# Minibinder substitutions against a DUF3572 family protein

The target was a DUF3572 family protein from Rhizobiaceae.

Target sequence: MNDNDRIGAEISRVMNDARNDNAPVQVNDLVAALALRFQLDALIIEQMIIDEATIGGIALEFGNRHN

Starting minibinder: QRDRSYYLFAFTADPDGRIQGLNNAMRELLPALSELVARIRAGELERAEIEARFRGRPVLVTLTYRDGRYHARVDRLD

The predicted pose of the binder on its target:
Amino acid sequence: MNDNDRIGAEISRVMNDARNDNAPVQVNDLVAALALRFQLDALIIEQMIIDEATIGGIALEFGNRHN
Amino acid sequence: QRDRSYYLFAFTADPDGRIQGLNNAMRELLPALSELVARIRAGELERAEIEARFRGRPVLVTLTYRDGRYHARVDRLD
């Protein structure tokens, strides 16, 4: 199983949880977690998230710089 | 230097303009989204925007129609 398959499966799981919770996905948090785990470019992961959320009818939330 | 949060989501609409596939978290925006769909269709526009309120805050709602879907962006104005 390659990393793209593993990343896609994890994104799908997060999308399903968000659907059940009726809540937007926090994109910055998810990108950070996946980039760390799979050592992929954050922009690539972000595009994968956007693509899957669009198909699945999931709302996304971006933003938030802390401090 | 704070970045404001924004939201992205997508949906379709039937021939009567009734919105399909709207995420439940965004249902408060349904009147604004319906108006934007109507404007896009009536004006043959690719893009339209409207000010609305969402979760007690003023927002700018922007729709772009592409690839058979309406793509929404919701930006805080405050």

Binding was never measured, and every structure and effect described here came from computational prediction.

## Step 1: Y7W

Y7W was predicted to be neutral. Tyr7, on the binder's first strand, lay against the target's Pro24 and Glu61. Tryptophan kept both contacts and hydrogen-bonded to Glu61, while binder Met26 reached target Pro24 and binder Arg55 formed a salt bridge with Glu61. These additions brought no clear benefit, and the starting design remained the current lead.

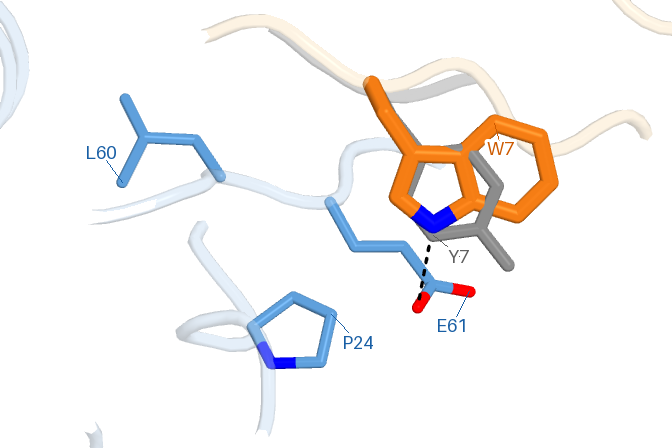
Y7W beside target Pro24, Leu60 and Glu61, with the old side chain gray, the new one orange and target residues blue, as in all close-ups. In every panel, a dashed line is a polar contact in that particular model; the description keeps to bonds found in a majority of the models.

## Step 2: D3N and F9W

Together, D3N and F9W gave a large predicted loss. Binder Asp3, in a loop, had only grazed target Asn64, whereas Phe9 on the first strand rested on target Ala59. The variant could not be placed reliably and was dropped. Tryptophan may have been too bulky beside Ala59, but the lost negative charge could also have mattered.

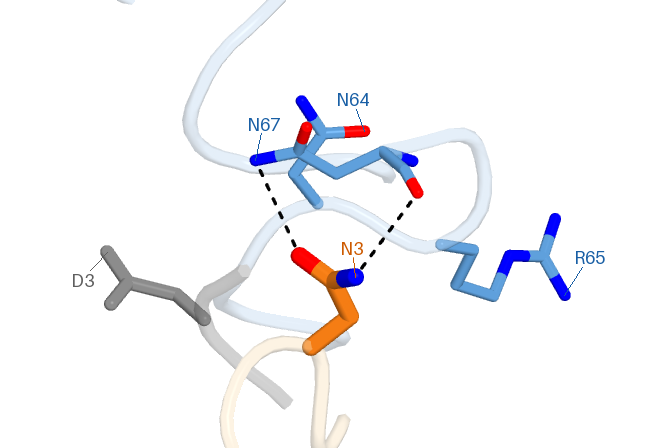
D3N with target Asn64, Arg65 and Asn67.

## Step 3: R55L

The modelled interaction got stronger with R55L. The binder's Arg55 sat in a loop at the fringe of target Pro24, and leucine made no persistent contact with the target. The contacts therefore did not explain the gain, although removing a long, charged side chain might have settled the loop. This variant became the current lead.

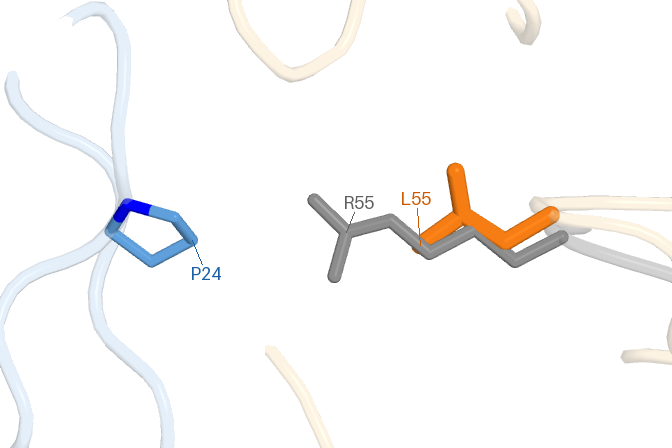
R55L near target Pro24.

## Step 4: Y6Q and L8R

The calculation strongly disfavored Y6Q with L8R. On the binder's first strand, Tyr6 and Leu8 had formed backbone hydrogen bonds with target Phe62 and Leu60, respectively, and both packed against Phe62. No dependable binding pose remained, and the pair was discarded. Polar side chains were probably poor partners for the phenyl ring, though neither substitution was tested alone.

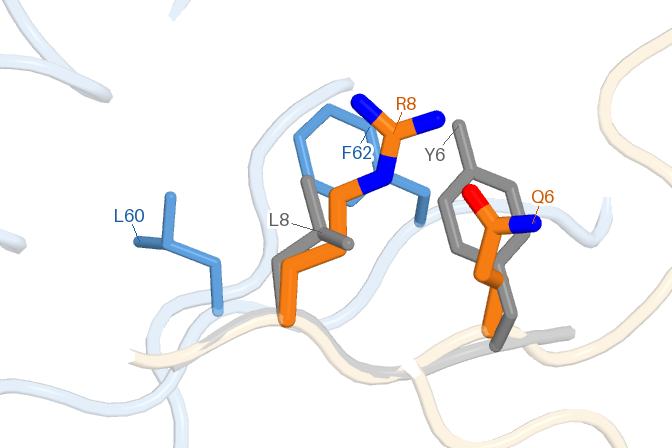
L8R and Y6Q with target Leu60 and Phe62, the variant laid onto the earlier design's pose.

## Step 5: Y65R

Y65R was predicted to be deleterious. Position 65, on the binder's fourth strand, had no lasting target contact as either tyrosine or arginine. Binder Tyr7 even gained a hydrogen bond to target Glu61, so the interface offered no explanation. The aromatic ring may have supported the binder's own fold, and Tyr65 was kept.

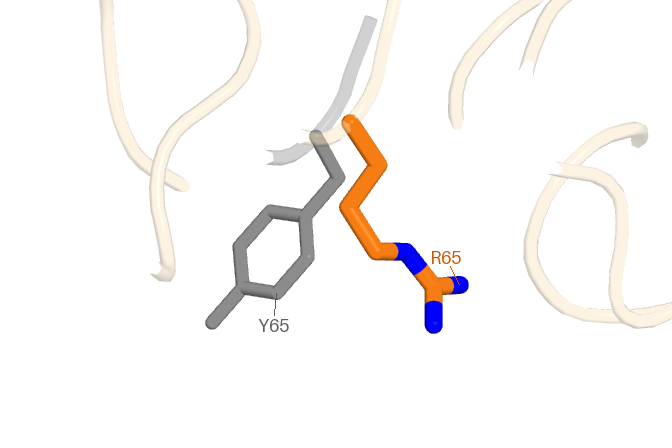
Y65R, with no target residue close enough to be drawn.

## Step 6: Y6F

Y6F was predicted to be tolerated, with no clear change. Phenylalanine preserved both the backbone hydrogen bonding and the packing that binder Tyr6 had made with target Phe62. The hydroxyl thus seemed dispensable, as would be expected if the ring and main chain did the work. The current lead stayed as it was.

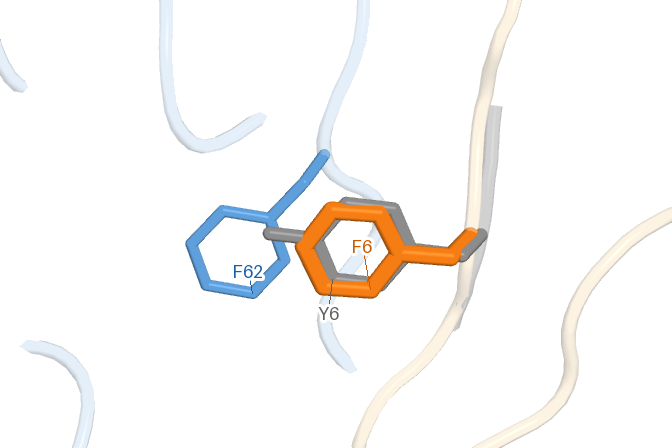
Y6F beside target Phe62.

## Step 7: R69Q

A large predicted loss followed R69Q. Arg69, on the binder's fifth strand, had only brushed the target's helical residues Thr54 and Ile55, yet the glutamine variant had no reliable pose. Such light contact hardly accounted for the effect. Arginine's charge or reach may have mattered, at the interface or within the binder, and it was retained.

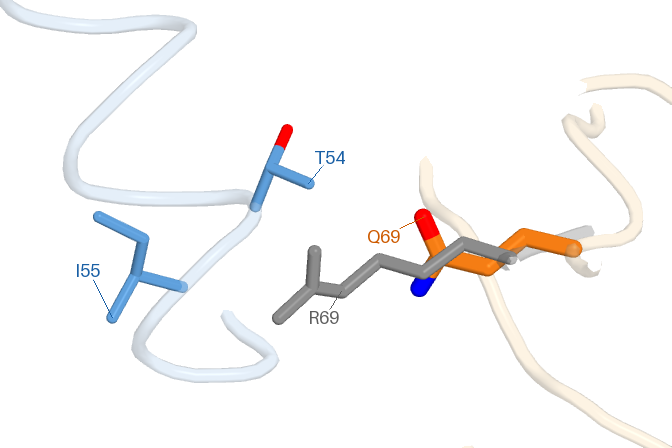
R69Q near target Thr54 and Ile55.

## Step 8: F9V

F9V left the modelled interaction about as strong as before. Valine rested on target Ala59 just as binder Phe9 had, and binder Ala25 picked up a contact with target Ala23. A smaller hydrophobic side chain that suits a strand was apparently enough to meet Ala59's methyl group. The substitution was not carried forward.

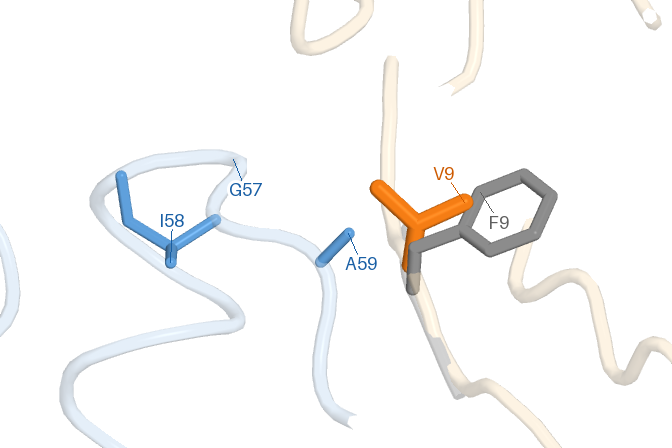
F9V with target Gly57, Ile58 and Ala59.

## Step 9: R2K and Y6W

R2K combined with Y6W was predicted to be beneficial. Binder Arg2, in the opening loop, had skimmed target Asn64 and Arg65, while lysine made no stable contact. Trp6 kept the backbone pairing and packing with target Phe62. Its broader ring may have covered Phe62 better, but the two effects could not be separated. Both substitutions entered the current lead.

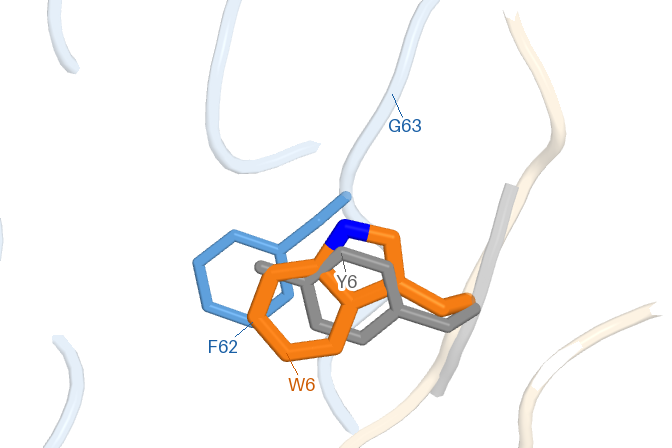
Y6W beside target Phe62 and Gly63.

## Step 10: R69E

R69E was predicted to be highly damaging. In the current lead, binder Arg69 packed against target Thr54; with glutamate, the complex could no longer be modelled with confidence. Because neutral glutamine had also fared badly, losing arginine's positive charge or length was a likelier cause than adding a negative charge. Arg69 stayed.

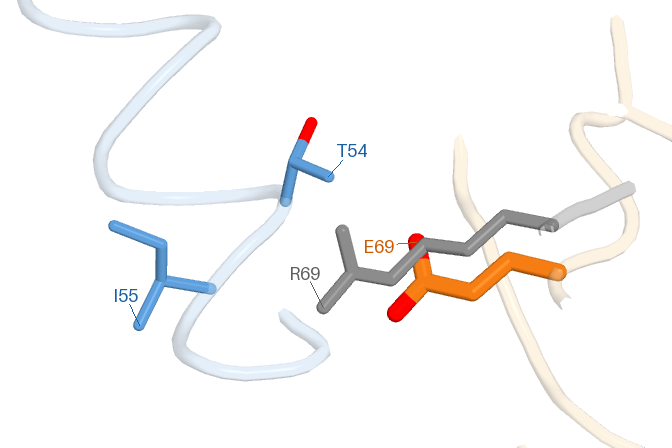
R69E near target Thr54 and Ile55.

## Step 11: N23T

The modelled interaction became much weaker with N23T. Asn23, in a binder loop, had hydrogen-bonded to the backbone of target Gly57 and leaned on Ala59. Threonine made only glancing contact with those residues and target Asn22, perhaps because its short, branched side chain lacked the reach.

Binder Asn24 also lost its hydrogen bond to target Asn22. A new one from binder Arg69 to the backbone of target Thr54 did not compensate, and the variant was dropped.

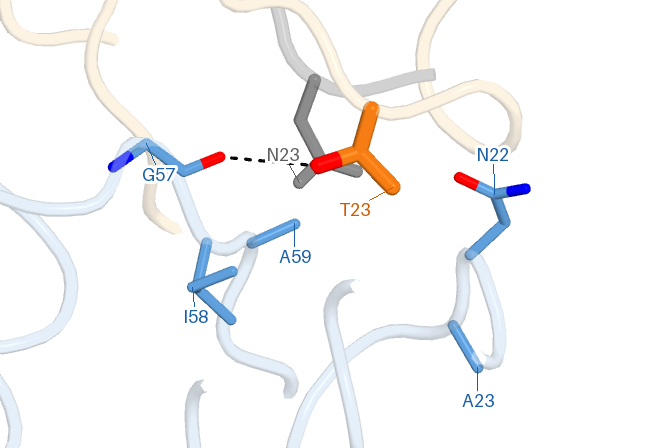
N23T among target Asn22, Ala23, Gly57, Ile58 and Ala59.

## Step 12: Y7H and A10L

Y7H and A10L together were heavily disfavored by the calculation. Binder Tyr7 had packed on target Pro24 and Glu61 and hydrogen-bonded to the latter, while Ala10, on the same strand, sat against target Thr54. The variant had no convincing pose and was set aside. Leucine may have crowded Thr54, or histidine may have bridged Pro24 and Glu61 poorly.

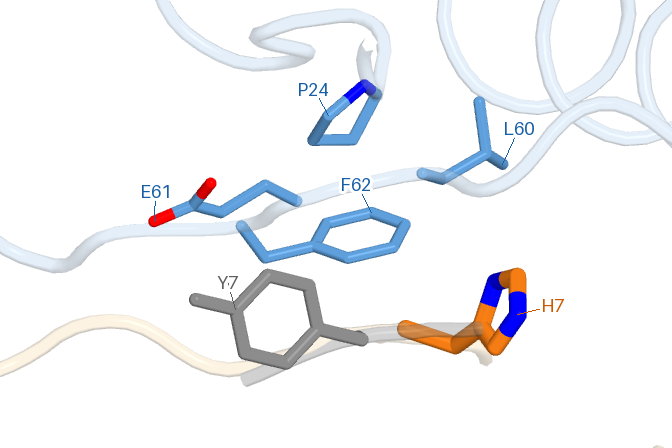
Y7H with target Pro24, Leu60, Glu61 and Phe62.

## Step 13: Y7F and D78I

Pairing Y7F with D78I produced a large predicted loss, and neither was kept. Binder Phe7 still touched target Pro24 and Glu61 but lacked the hydroxyl to hydrogen-bond with Glu61. The binder's terminal position 78 made no consistent target contact before or after.

The pose shifted: binder Ser5 let go of Glu61 and Trp6 stopped packing on target Phe62, although binder Arg69 gained a hydrogen bond to the target's Thr54 backbone. The missing hydroxyl was a plausible cause, but an indirect effect of Ile78 could not be excluded.

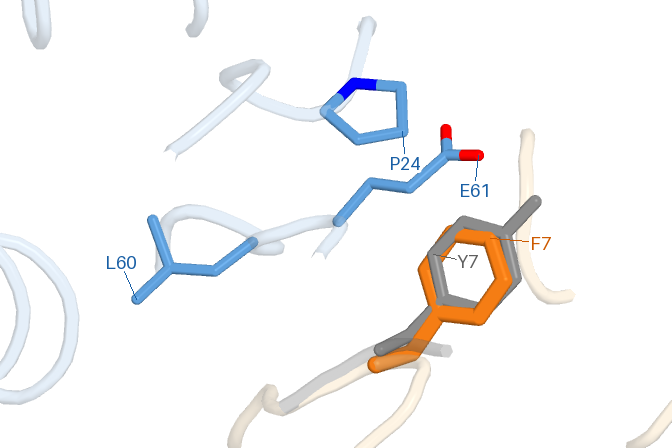
Y7F beside target Pro24, Leu60 and Glu61.

## Step 14: N23H

N23H brought a large predicted gain. In place of the hydrogen bond from binder Asn23 to the target's Gly57 backbone, histidine bonded to the backbones of target Ala18 and Ala59 and packed on Ile58 and Ala59. Its ring, with two nitrogens and a flat face, seemed able to link the target's helix and loop in a way neither asparagine nor threonine could. Although binder Asn24 lost its hydrogen bond to target Asn22, the variant became the current lead.

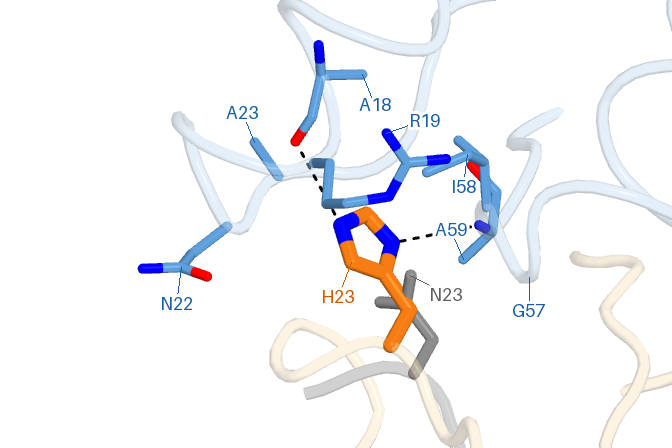
N23H among target Ala18, Arg19, Asn22, Ala23, Gly57, Ile58 and Ala59.

## Step 15: N24A

The calculation neither favored nor disfavored N24A. By this step, Asn24 in the binder loop made only marginal contact with target Asn22. Alanine packed against that residue, and binder His23 added packing with target Ala18. With its hydrogen bond already gone, the amide probably contributed little. The current lead was unchanged.

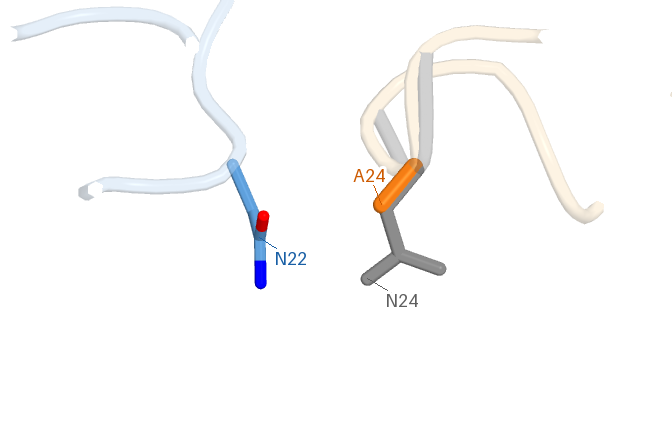
N24A beside target Asn22.

## Step 16: S5E

S5E was predicted to be severely deleterious. Ser5, just before the binder's first strand, had nestled against target Glu61 and hydrogen-bonded to it. Glutamate lost both interactions and only grazed target Phe62 and Arg65. Replacing a small hydrogen-bond donor with a longer acid probably set up repulsion with Glu61, and Ser5 was retained.

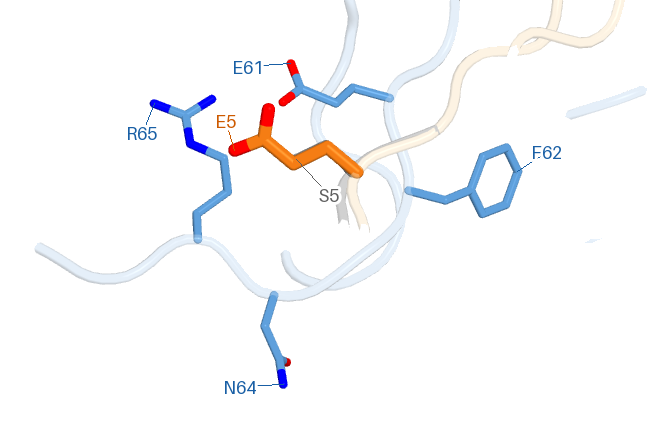
S5E with target Glu61, Phe62, Asn64 and Arg65.

## Step 17: L8M

With L8M, the modelled interaction got far weaker. Methionine kept binder Leu8's backbone pairing with target Leu60 and its packing on Phe62. Nearby, however, binder Ser5 lost its hold on target Glu61, and binder Trp6 no longer packed on Phe62. Leucine's compact, branched shape may have seated this end of the strand better than a flexible chain could. The substitution was not adopted.

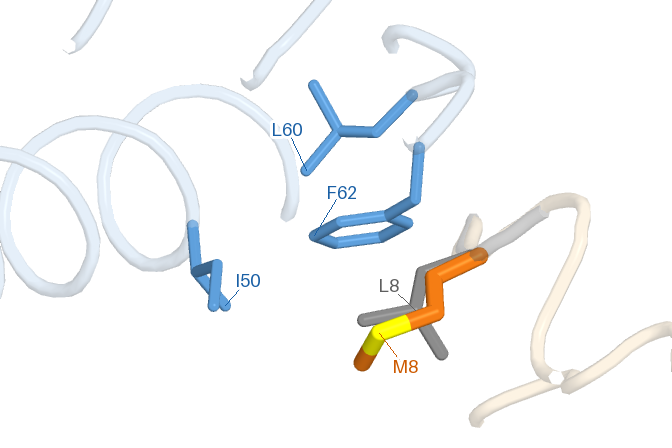
L8M with target Ile50, Leu60 and Phe62.

## The final design

The best design overall was the lead from step 14, carrying R2K, Y6W, R55L and N23H. It was predicted to bind far better than the starting design, with a confidently modelled interface.

Final sequence: QKDRSWYLFAFTADPDGRIQGLHNAMRELLPALSELVARIRAGELERAEIEARFLGRPVLVTLTYRDGRYHARVDRLD

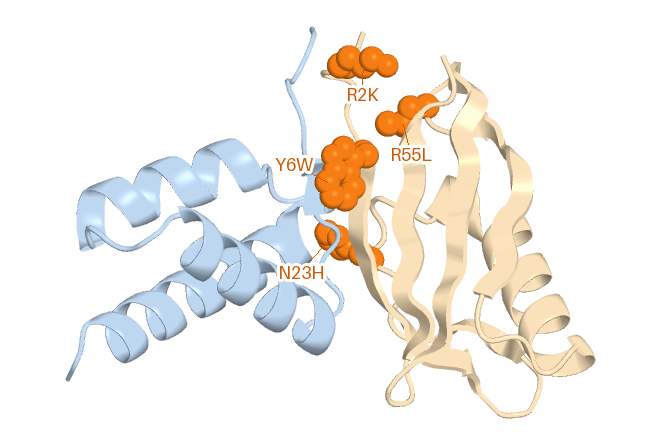
The whole final complex, with the target pale blue, the binder pale orange and the side chains that differ from the start shown as orange spheres.

## What the predictions favored

The predictions favored a binder strand paired with the target's Leu60–Phe62 strand through the backbones of binder positions 6 and 8. Against target Phe62, they favored leucine at 8 and an aromatic ring at 6, where tryptophan gained in combination with Lys2. Target Glu61 was well served by a small donor at binder position 5 and by tyrosine or tryptophan at 7, which also covered target Pro24. Binder position 9 accepted phenylalanine or valine against target Ala59, and Ala10 lay against target Thr54.

The other anchor was the binder loop carrying His23, which bonded to the backbones of target Ala18 and Ala59. Binder Ala25 and Met26 added nonpolar packing around target Pro24, and position 24 tolerated alanine. Outside these anchors, the calculation preferred binder Arg69, Tyr65 and Leu55, for reasons the contacts left unclear.

In the binder, the predictions argued against glutamate at 5, methionine at 8, threonine at 23, arginine at 65, and glutamine or glutamate at 69. Polar residues at 6 and 8, histidine or phenylalanine at 7, and extra bulk at 9 or 10 were also suspect, though each was disfavored only as part of a pair.